The target was an archaeal HMA domain-containing protein.

Target sequence: MGMFSKKTTLEFGVSGMTCGNCEAKVTRALLEIRGVKKVVASSSESRIPVMAKGVSENKITEVIRSSGFVVNP

Starting antibody Fv, numbered sequentially along each chain: VH: QVQLVQSGAEVKKPGASVKVSCKASGYTFKYYDINWMRQAPGQGLEWMGWISPLFVETTYADKFQGRVTFTLDTSISTAYMELSRLRSDDTAVYYCARSLLVRGRSLSGGDIWGQGTLVTVSS VL: DVVMTQSPLSLPVTLGQPASISCRSSQSLLDSNGYTLLHWYLQKPGQSPQLLIYLASNRFSGVPDRFSGSGSGTDFTLKISRVEAEDVGVYYCMQDNFDPATFGQGTKLEIK

This is the structural model for those sequences.
């Protein structure tokens, strides 16, 4: 278990992401996490969809918060 | 209301291909993955894989790798499954299903299923 | 592939009586985030499967509270507290922790 983790799609609601530069910043930070494969950050929709393999949700939300944004419940 | 409507029943000969459509309505198509399953007559359910509209990404169950292709037409909120080199044991009802989202996590198997498409493969 | 084993495969039940269906997986369905990736479906005669229970114990929207799910790790149970005529069909457990996702063989519930 865990060694052959499946691809999982995740979606995080966020506040404070207001422009394309914000999207690019958080996208780069998330792609540095081992196991994150794709990120489609959308400031207009206040969402950060992530496709990942074997990555805890807490690690992803930690990076989003470190990028300056609020992760909504 | 959330709905997945599939194309009609098909009769095919061995060696042919079939393409089943799955048209979504009542929700934002790009946010939900589409899973494909099949059920041979009198048999249980078999998962074939999924496609993500947002990520433009697929996963195929190994059993079907090389024979199945999932595609999308996002302009009409429609997913497609094409199965090639058909055999008689591909006779089944084929289902599409929208992934359930729980706290943003996409779950396989789905919360809303299409009505099913019977594909009969006979000589 | 993760094997999902259901018991019993045939379940005749008297109306109004409880029913219980067991599902066992060949691997733990607990993921790294603490979710148990086990779901229950009902396929009524002539219909598509419908979701009953997700993540082992959560009732899907619109599912009557006579349905409940429990279990952890590899051993899971679906219970119906009072069987009604509309509950007839085939019940499937499904694991979602490993690719390919896999279903149990099904449990056919019938009114006797």
């Amino acid at each position: 278990m865990g060694m052959f983790s499946k691809k999982t799609t995740l979606e995080f609601g966020v506040s404070g992401m207001t422009c394309g530069n914000c999207e690019a910043k958080v996208t780069r930070a998330l792609l540095e996490i081992r196991g994150v494969k794709k990120v489609v950050a959308s400031s207009s929709e206040s969402r950060i969809p992530v496709m990942a393999k074997g990555v805890s949700e807490n690690k992803i939300t930690e990076v989003i918060r470190s990028s300056g944004f609020v992760v909504n419940p | 209301q959330v709905q997945l409507v599939q194309s009609g029943a098909e009769v095919k000969k061995p060696g042919a291909s079939v393409k089943v459509s799955c048209k979504a309505s009542g929700y934002t198509f790009k946010y939900y993955d589409i899973n494909w399953m099949r059920q041979a007559p009198g048999q249980g359910l078999e998962w074939m894989g999924w496609i993500s509209p947002l990520f433009v990404e697929t996963t195929y169950a190994d059993k079907f790798q090389g024979r199945v292709t999932f595609t999308l037409d996002t302009s009409i909120s429609t997913a497609y499954m094409e199965l090639s080199r058909l055999r008689s044991d591909d006779t089944a009802v084929y289902y599409c299903a929208r992934s359930l989202l729980v706290r943003g996590r996409s779950l396989s198997g789905g919360d809303i299923w299409g009505q099913g498409t019977l594909v009969t493969v006979s000589s | 592939d993760v094997v999902m084993t259901q018991s019993p495969l045939s379940l005749p039940v008297t109306l109004g009586q409880p029913a219980s269906i067991s599902c066992r997986s060949s691997q733990s369905l607990l993921d790294s985030n603490g979710y148990t990736l086990l779901h229950w479906y009902l396929q009524k005669p002539g219909q598509s499967p419908q979701l009953l229970i997700y993540l082992a114990s959560n009732r899907f929207s619109g599912v009557p509270d006579r349905f409940s799910g429990s279990g952890s790790g590899t051993d899971f149970t679906l219970k119906i507290s009072r069987v009604e005529a509309e509950d007839v069909g085939v019940y499937y457990c499904m694991q979602d922790n490993f690719d390919p996702a896999t279903f149990g063989q099904g449990t056919k519930l019938e009114i006797k």

All structures and outcomes here were predicted by computation, and none was measured.

The first design put glutamate in place of heavy Tyr31, which touched target Glu45 and Arg47, and tyrosine in place of heavy Leu54, which rested on target Pro49. The predicted call was reduced binding. Heavy Glu31 formed a salt bridge with target Arg47 and heavy Tyr54 hydrogen-bonded to target Glu45, but these gains may not have repaid the lost aromatic packing.

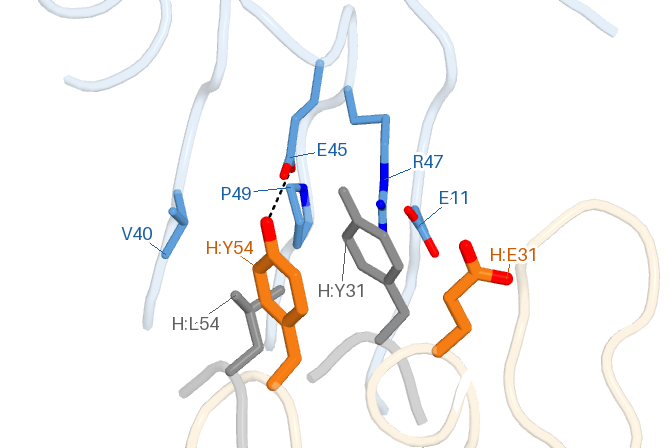
Glutamate in place of heavy Tyr31 and tyrosine in place of heavy Leu54 (old gray, new orange), near target Glu45, Arg47 and Pro49 (blue). Dashes in these pictures mark polar contacts in a single prediction; a bond that most other predictions lack is treated as absent in the text.

Next came serine in place of heavy Asp33, which hydrogen-bonded to target Thr9, and glycine in place of light Asp99, which lay against target Lys6. Predicted binding was far worse than that of the current lead, still the starting antibody. No reliable pose emerged, so contacts could not explain the drop.

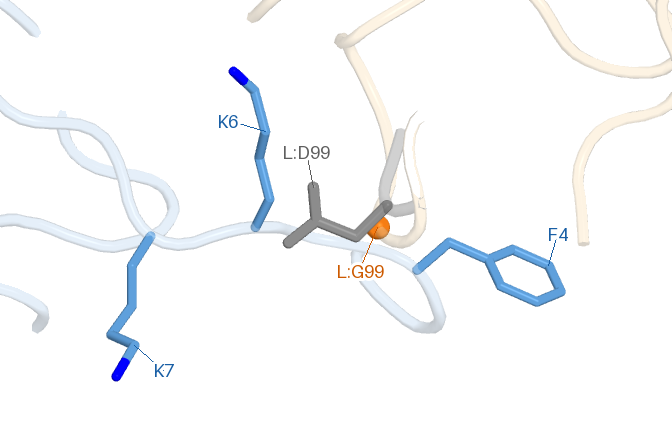
Glycine in place of light Asp99, near target Phe4, Lys6 and Lys7.

Arginine in place of heavy Asp33 was paired with isoleucine in place of heavy Phe55, which covered target Thr9, Lys38, Val40 and Pro49 through Met51. In simulations, this variant was predicted to bind far less favorably than the current lead. Its placement was uncertain, though the charge reversal and the missing ring were both plausible causes.

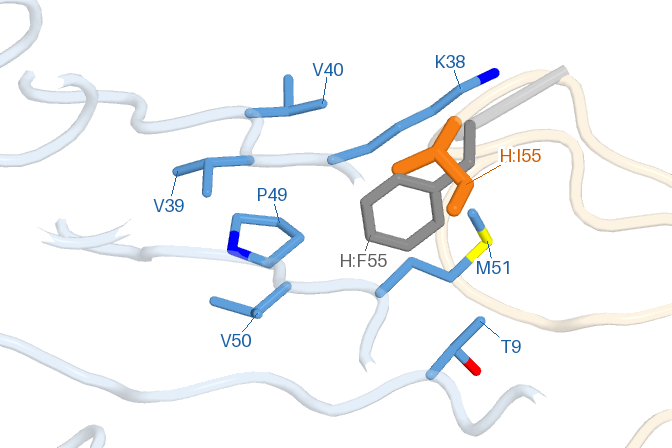
Isoleucine in place of heavy Phe55, overlaid on the earlier pose near target Val40, Pro49 and Met51.

Another design used leucine in place of heavy Trp50, which contacted target Lys7 and Thr9, tryptophan in place of heavy Phe55, and tyrosine in place of light Asn97, which grazed target Lys6. The antibody became a weaker predicted binder. Heavy Trp55 still covered the hydrophobic patch and light Tyr97 reached target Ser5, but heavy Leu50 made no lasting contact. Heavy Asp33, Thr58 and Ser106 lost hydrogen bonds, suggesting a poorer fit along the target's first strand.

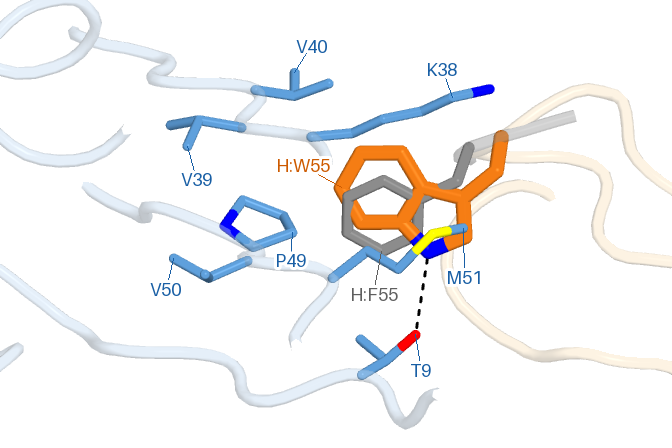
Tryptophan in place of heavy Phe55, near target Thr9, Val40 and Met51.

Aspartate in place of heavy Glu57, which paired with target Lys7 and Lys38, came with alanine in place of light Phe98, which had no stable contact. The predicted consequence was strengthened binding, and this became the current lead. Heavy Asp57 kept the salt bridges, light Ala98 grazed target Lys6, and heavy Trp50 gained packing on target Met51. A shorter acid may have seated the loop better, although neither mutation was tested alone.

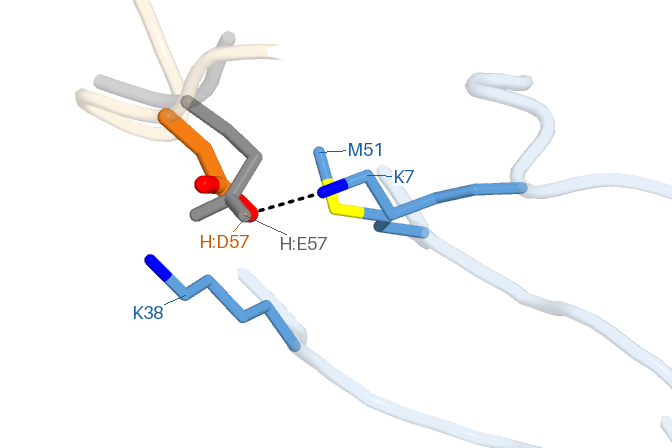
Aspartate in place of heavy Glu57, near target Lys7, Lys38 and Met51.

On that background came glutamate in place of heavy Asp33, the partner of target Thr9, and glycine in place of heavy Ser108, which brushed target Lys6. The prediction was reduced binding. Heavy Glu33 kept the hydrogen bond, but light Ser32 and Asn33 lost contacts with the target's N-terminus. Perhaps a more flexible heavy CDR3 altered how the light chain sat.

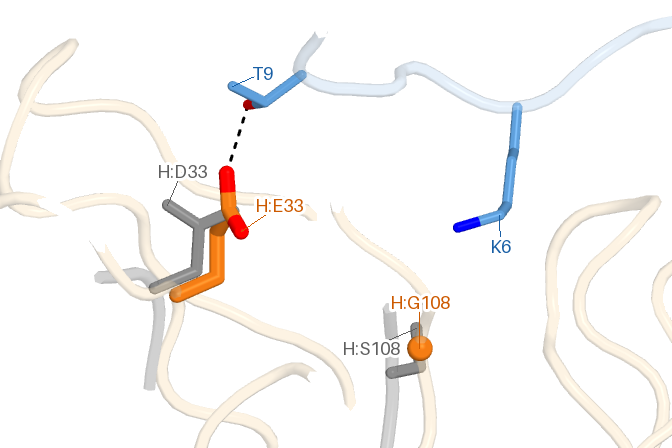
Glutamate in place of heavy Asp33 and glycine in place of heavy Ser108, near target Lys6 and Thr9.

Glutamate in place of heavy Asp57, which bridged target Lys7 and Lys38, was combined with aspartate in place of heavy Ser108, beside target Lys6. Modelled binding was far worse than the current lead's. The pose shifted, the bridge to target Lys7 disappeared, and heavy Asp108 sat near target Glu11, where the acids probably repelled each other.

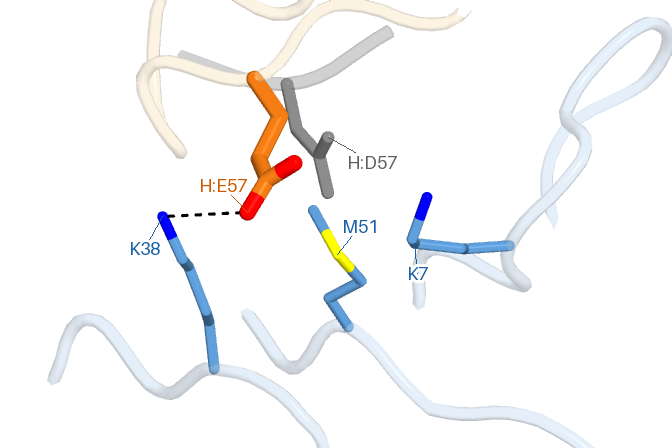
Glutamate in place of heavy Asp57, near target Lys7, Lys38 and Met51.

Glutamate in place of heavy Asp57 was tried again, with tyrosine in place of heavy Arg103, which only skimmed target Glu11. The modelled complex was less favorable than the current lead's. Heavy Glu57 retained the lysine bridges, while heavy Tyr103 found no steady partner. Either the longer acid or the loss of positive charge near target Glu11 could have been responsible.

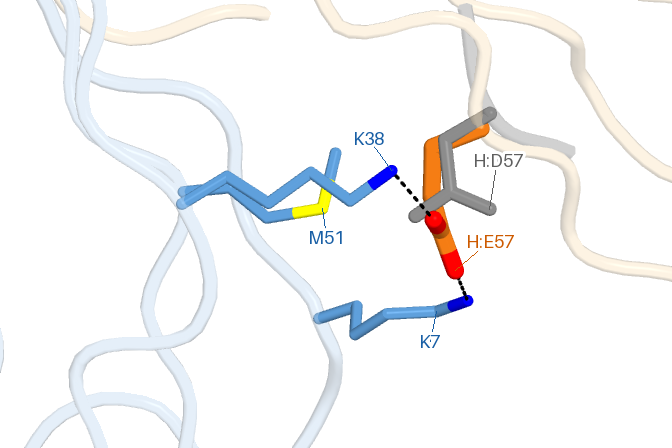
Glutamate in place of heavy Asp57, shown with target Lys7, Lys38 and Met51.

Tyrosine went in place of both heavy Leu54, which lay on target Pro49, and light Asn97, whose backbone now hydrogen-bonded to target Ser5. The antibody was predicted to become a weaker binder. Heavy Tyr54 kept the proline contact, but the bond to target Ser5 vanished, as did that between the heavy Phe55 backbone and target Lys38. The bulkier rings may have nudged their loops aside.

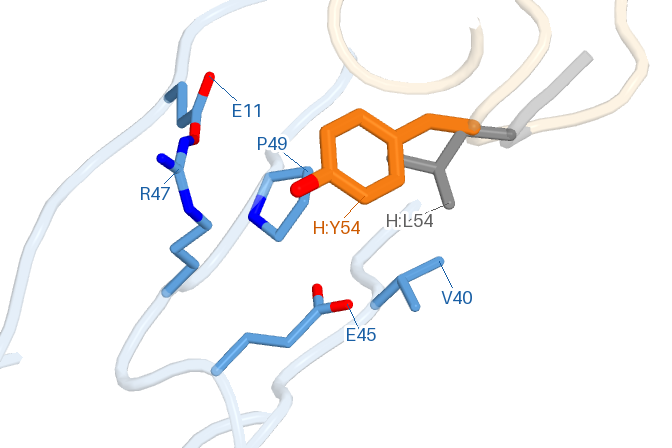
Tyrosine in place of heavy Leu54, near target Val40, Glu45 and Pro49.

The next design had glutamate in place of heavy Asp57, lysine in place of heavy Thr59, which grazed target Lys7, and histidine in place of light Ser32, which contacted target Gly2 and Met3. The computed consequence was greatly weakened binding. Light His32 met target Phe4, Gly54 and Val55 instead, while heavy Trp50 and Thr58 lost hold of target Lys7. Heavy Lys59 had no stable contact and may have repelled that lysine.

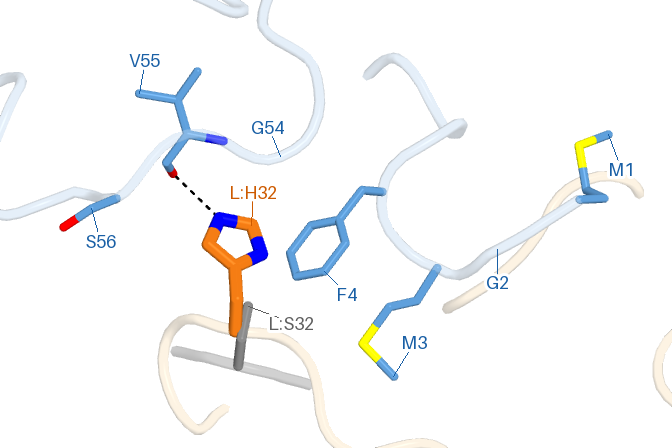
Histidine in place of light Ser32, near target Gly2, Met3, Phe4 and Val55.

Glutamate in place of heavy Asp33, at target Thr9, was then joined by isoleucine in place of heavy Phe55, on the hydrophobic patch. The predicted call was sharply reduced binding. As in the earlier design with heavy Ile55, no dependable pose was found, hinting that a smaller, branched side chain could not replace the ring.

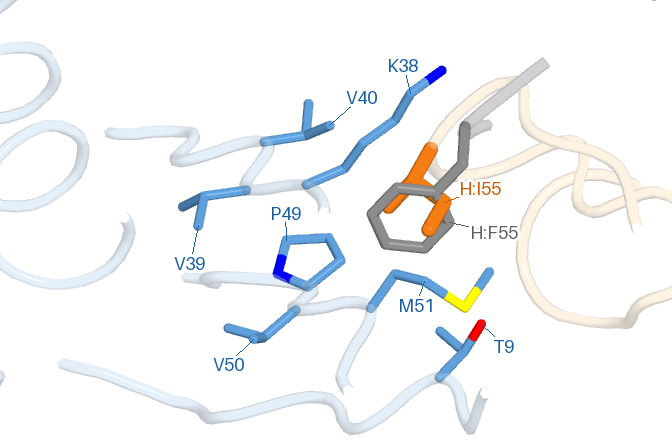
Isoleucine in place of heavy Phe55, near target Val40, Pro49 and Met51.

Glutamine in place of heavy Tyr31, which hydrogen-bonded to target Glu45 and Arg47, accompanied methionine in place of heavy Phe55. Expected binding was worse than that of the current lead. Heavy Gln31 hardly reached the target, and heavy Met55 covered most of the patch but missed target Thr9. Flexible side chains probably packed less well than the rings had.

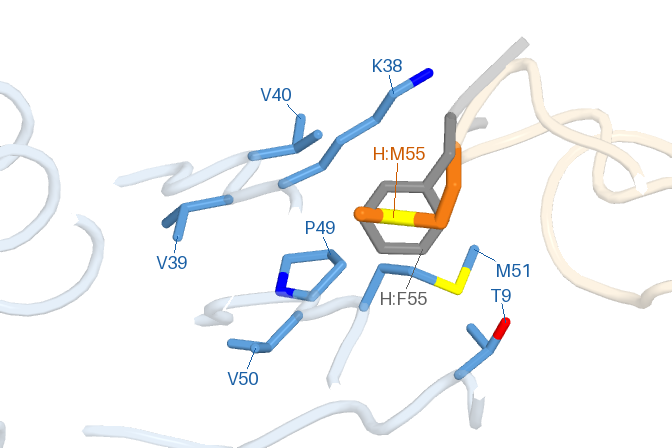
Methionine in place of heavy Phe55, near target Thr9, Lys38 and Pro49.

Glycine in place of heavy Ser108, beside target Lys6, returned with serine in place of light Asn33, which touched target Phe4 and the backbone of target Glu57. In simulations, the variant was predicted to bind less favorably than the current lead. Light Ser33 kept the backbone hydrogen bond but lost target Phe4, and light Ser32 lost its bond to target Met3. A looser grip on the N-terminus was again a possible cause.

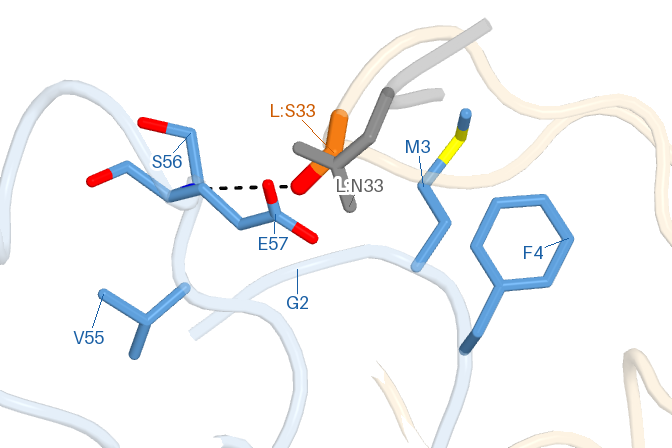
Serine in place of light Asn33, near target Phe4 and Glu57.

Another design combined glutamate in place of heavy Asp33, at target Thr9, arginine in place of heavy Leu101, which had no lasting contact, and asparagine in place of heavy Ser108, beside target Lys6. The antibody became a tighter predicted binder, and all three mutations were carried forward. Heavy Arg101 formed a salt bridge with target Glu11, while the other two positions kept their contacts. That bridge was the likeliest contributor, though no design isolated it.

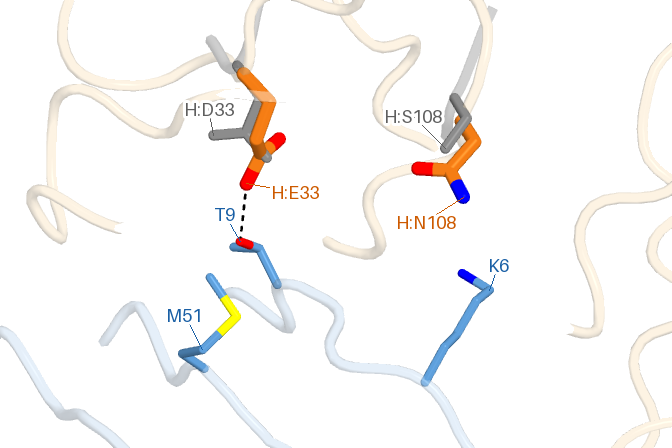
Glutamate in place of heavy Asp33 and asparagine in place of heavy Ser108, near target Lys6, Thr9 and Met51.

Then came arginine in place of heavy Asn108, which brushed target Lys6, and tryptophan in place of light Tyr35, which leaned on target Glu57. The predicted consequence was roughly preserved binding, so the current lead stayed. Heavy Arg108 hydrogen-bonded to the backbone of target Lys7 but approached the positive target Lys6, and light Trp35 lost steady contact. Gains and losses presumably cancelled.

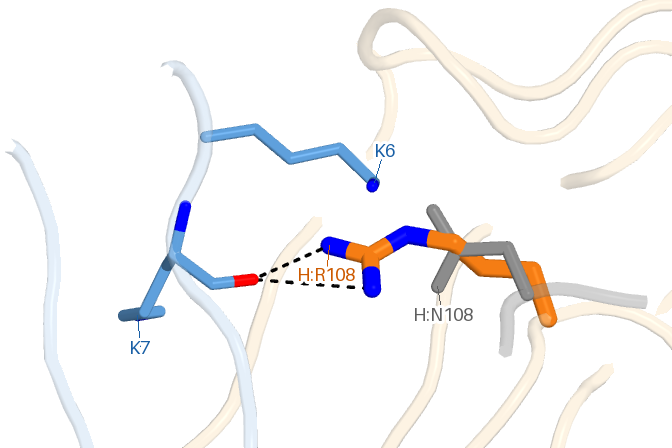
Arginine in place of heavy Asn108, near target Lys6 and Lys7.

Isoleucine in place of heavy Leu54, which now touched target Val40 and Pro49, was paired with proline in place of heavy Gly104, whose backbone bonded to that of target Glu11. The predicted call was enhanced binding, making this the current lead. Heavy Ile54 kept the same partners, while heavy Pro104 retained the bond and added packing against target Phe12 and Glu57. Proline may also have stiffened the loop in its bound shape, but the two mutations were not separated.

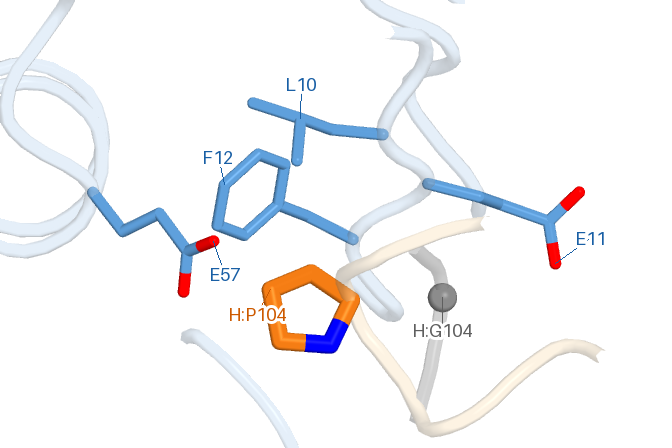
Proline in place of heavy Gly104, near target Glu11, Phe12 and Glu57.

That design was the best overall, with a confidently modelled interface and far better predicted binding than the start. It carried heavy Glu33, Ile54, Asp57, Arg101, Pro104 and Asn108, plus light Ala98.

Final sequence: VH: QVQLVQSGAEVKKPGASVKVSCKASGYTFKYYEINWMRQAPGQGLEWMGWISPIFVDTTYADKFQGRVTFTLDTSISTAYMELSRLRSDDTAVYYCARSLRVRPRSLNGGDIWGQGTLVTVSS VL: DVVMTQSPLSLPVTLGQPASISCRSSQSLLDSNGYTLLHWYLQKPGQSPQLLIYLASNRFSGVPDRFSGSGSGTDFTLKISRVEAEDVGVYYCMQDNADPATFGQGTKLEIK

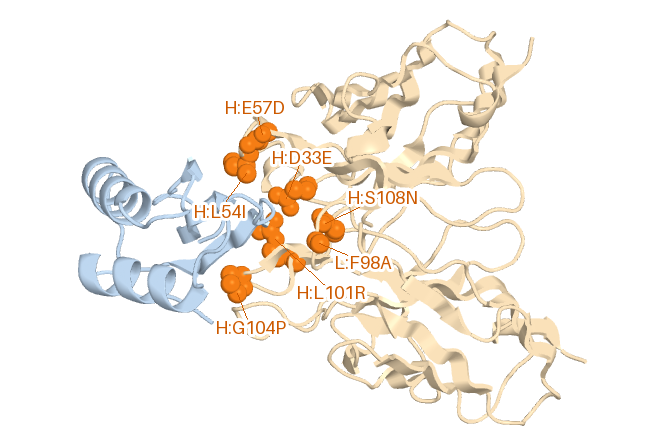
The final complex, with the target pale blue, the antibody pale orange and the mutated side chains as orange spheres.

Overall, the predictions favored a binder that covered the target's exposed strands and matched the charges around them. Heavy position 55 did best as phenylalanine over target Val40, Pro49 and Met51, with an aliphatic neighbor at heavy 54. Aromatic residues were also preferred at heavy 31, against target Glu45 and Arg47, and heavy 50, against target Thr9. That threonine hydrogen-bonded to either acid at heavy 33. Heavy Pro104 and Ser106 paired with the backbone of the same strand.

For charge, the predictions favored aspartate at heavy 57 for target Lys7 and Lys38, and arginines at heavy 101 and 103 for target Glu11. Heavy Lys30 and light Asp96, never varied, paired with target Glu45 and Lys6, respectively. Designs fared worse with isoleucine, methionine or tryptophan at heavy 55, tyrosine at heavy 54, serine or arginine at heavy 33, lysine at heavy 59, or glycine or aspartate at heavy 108. Each of those came with other mutations, so the case for avoiding any one of them remained an inference.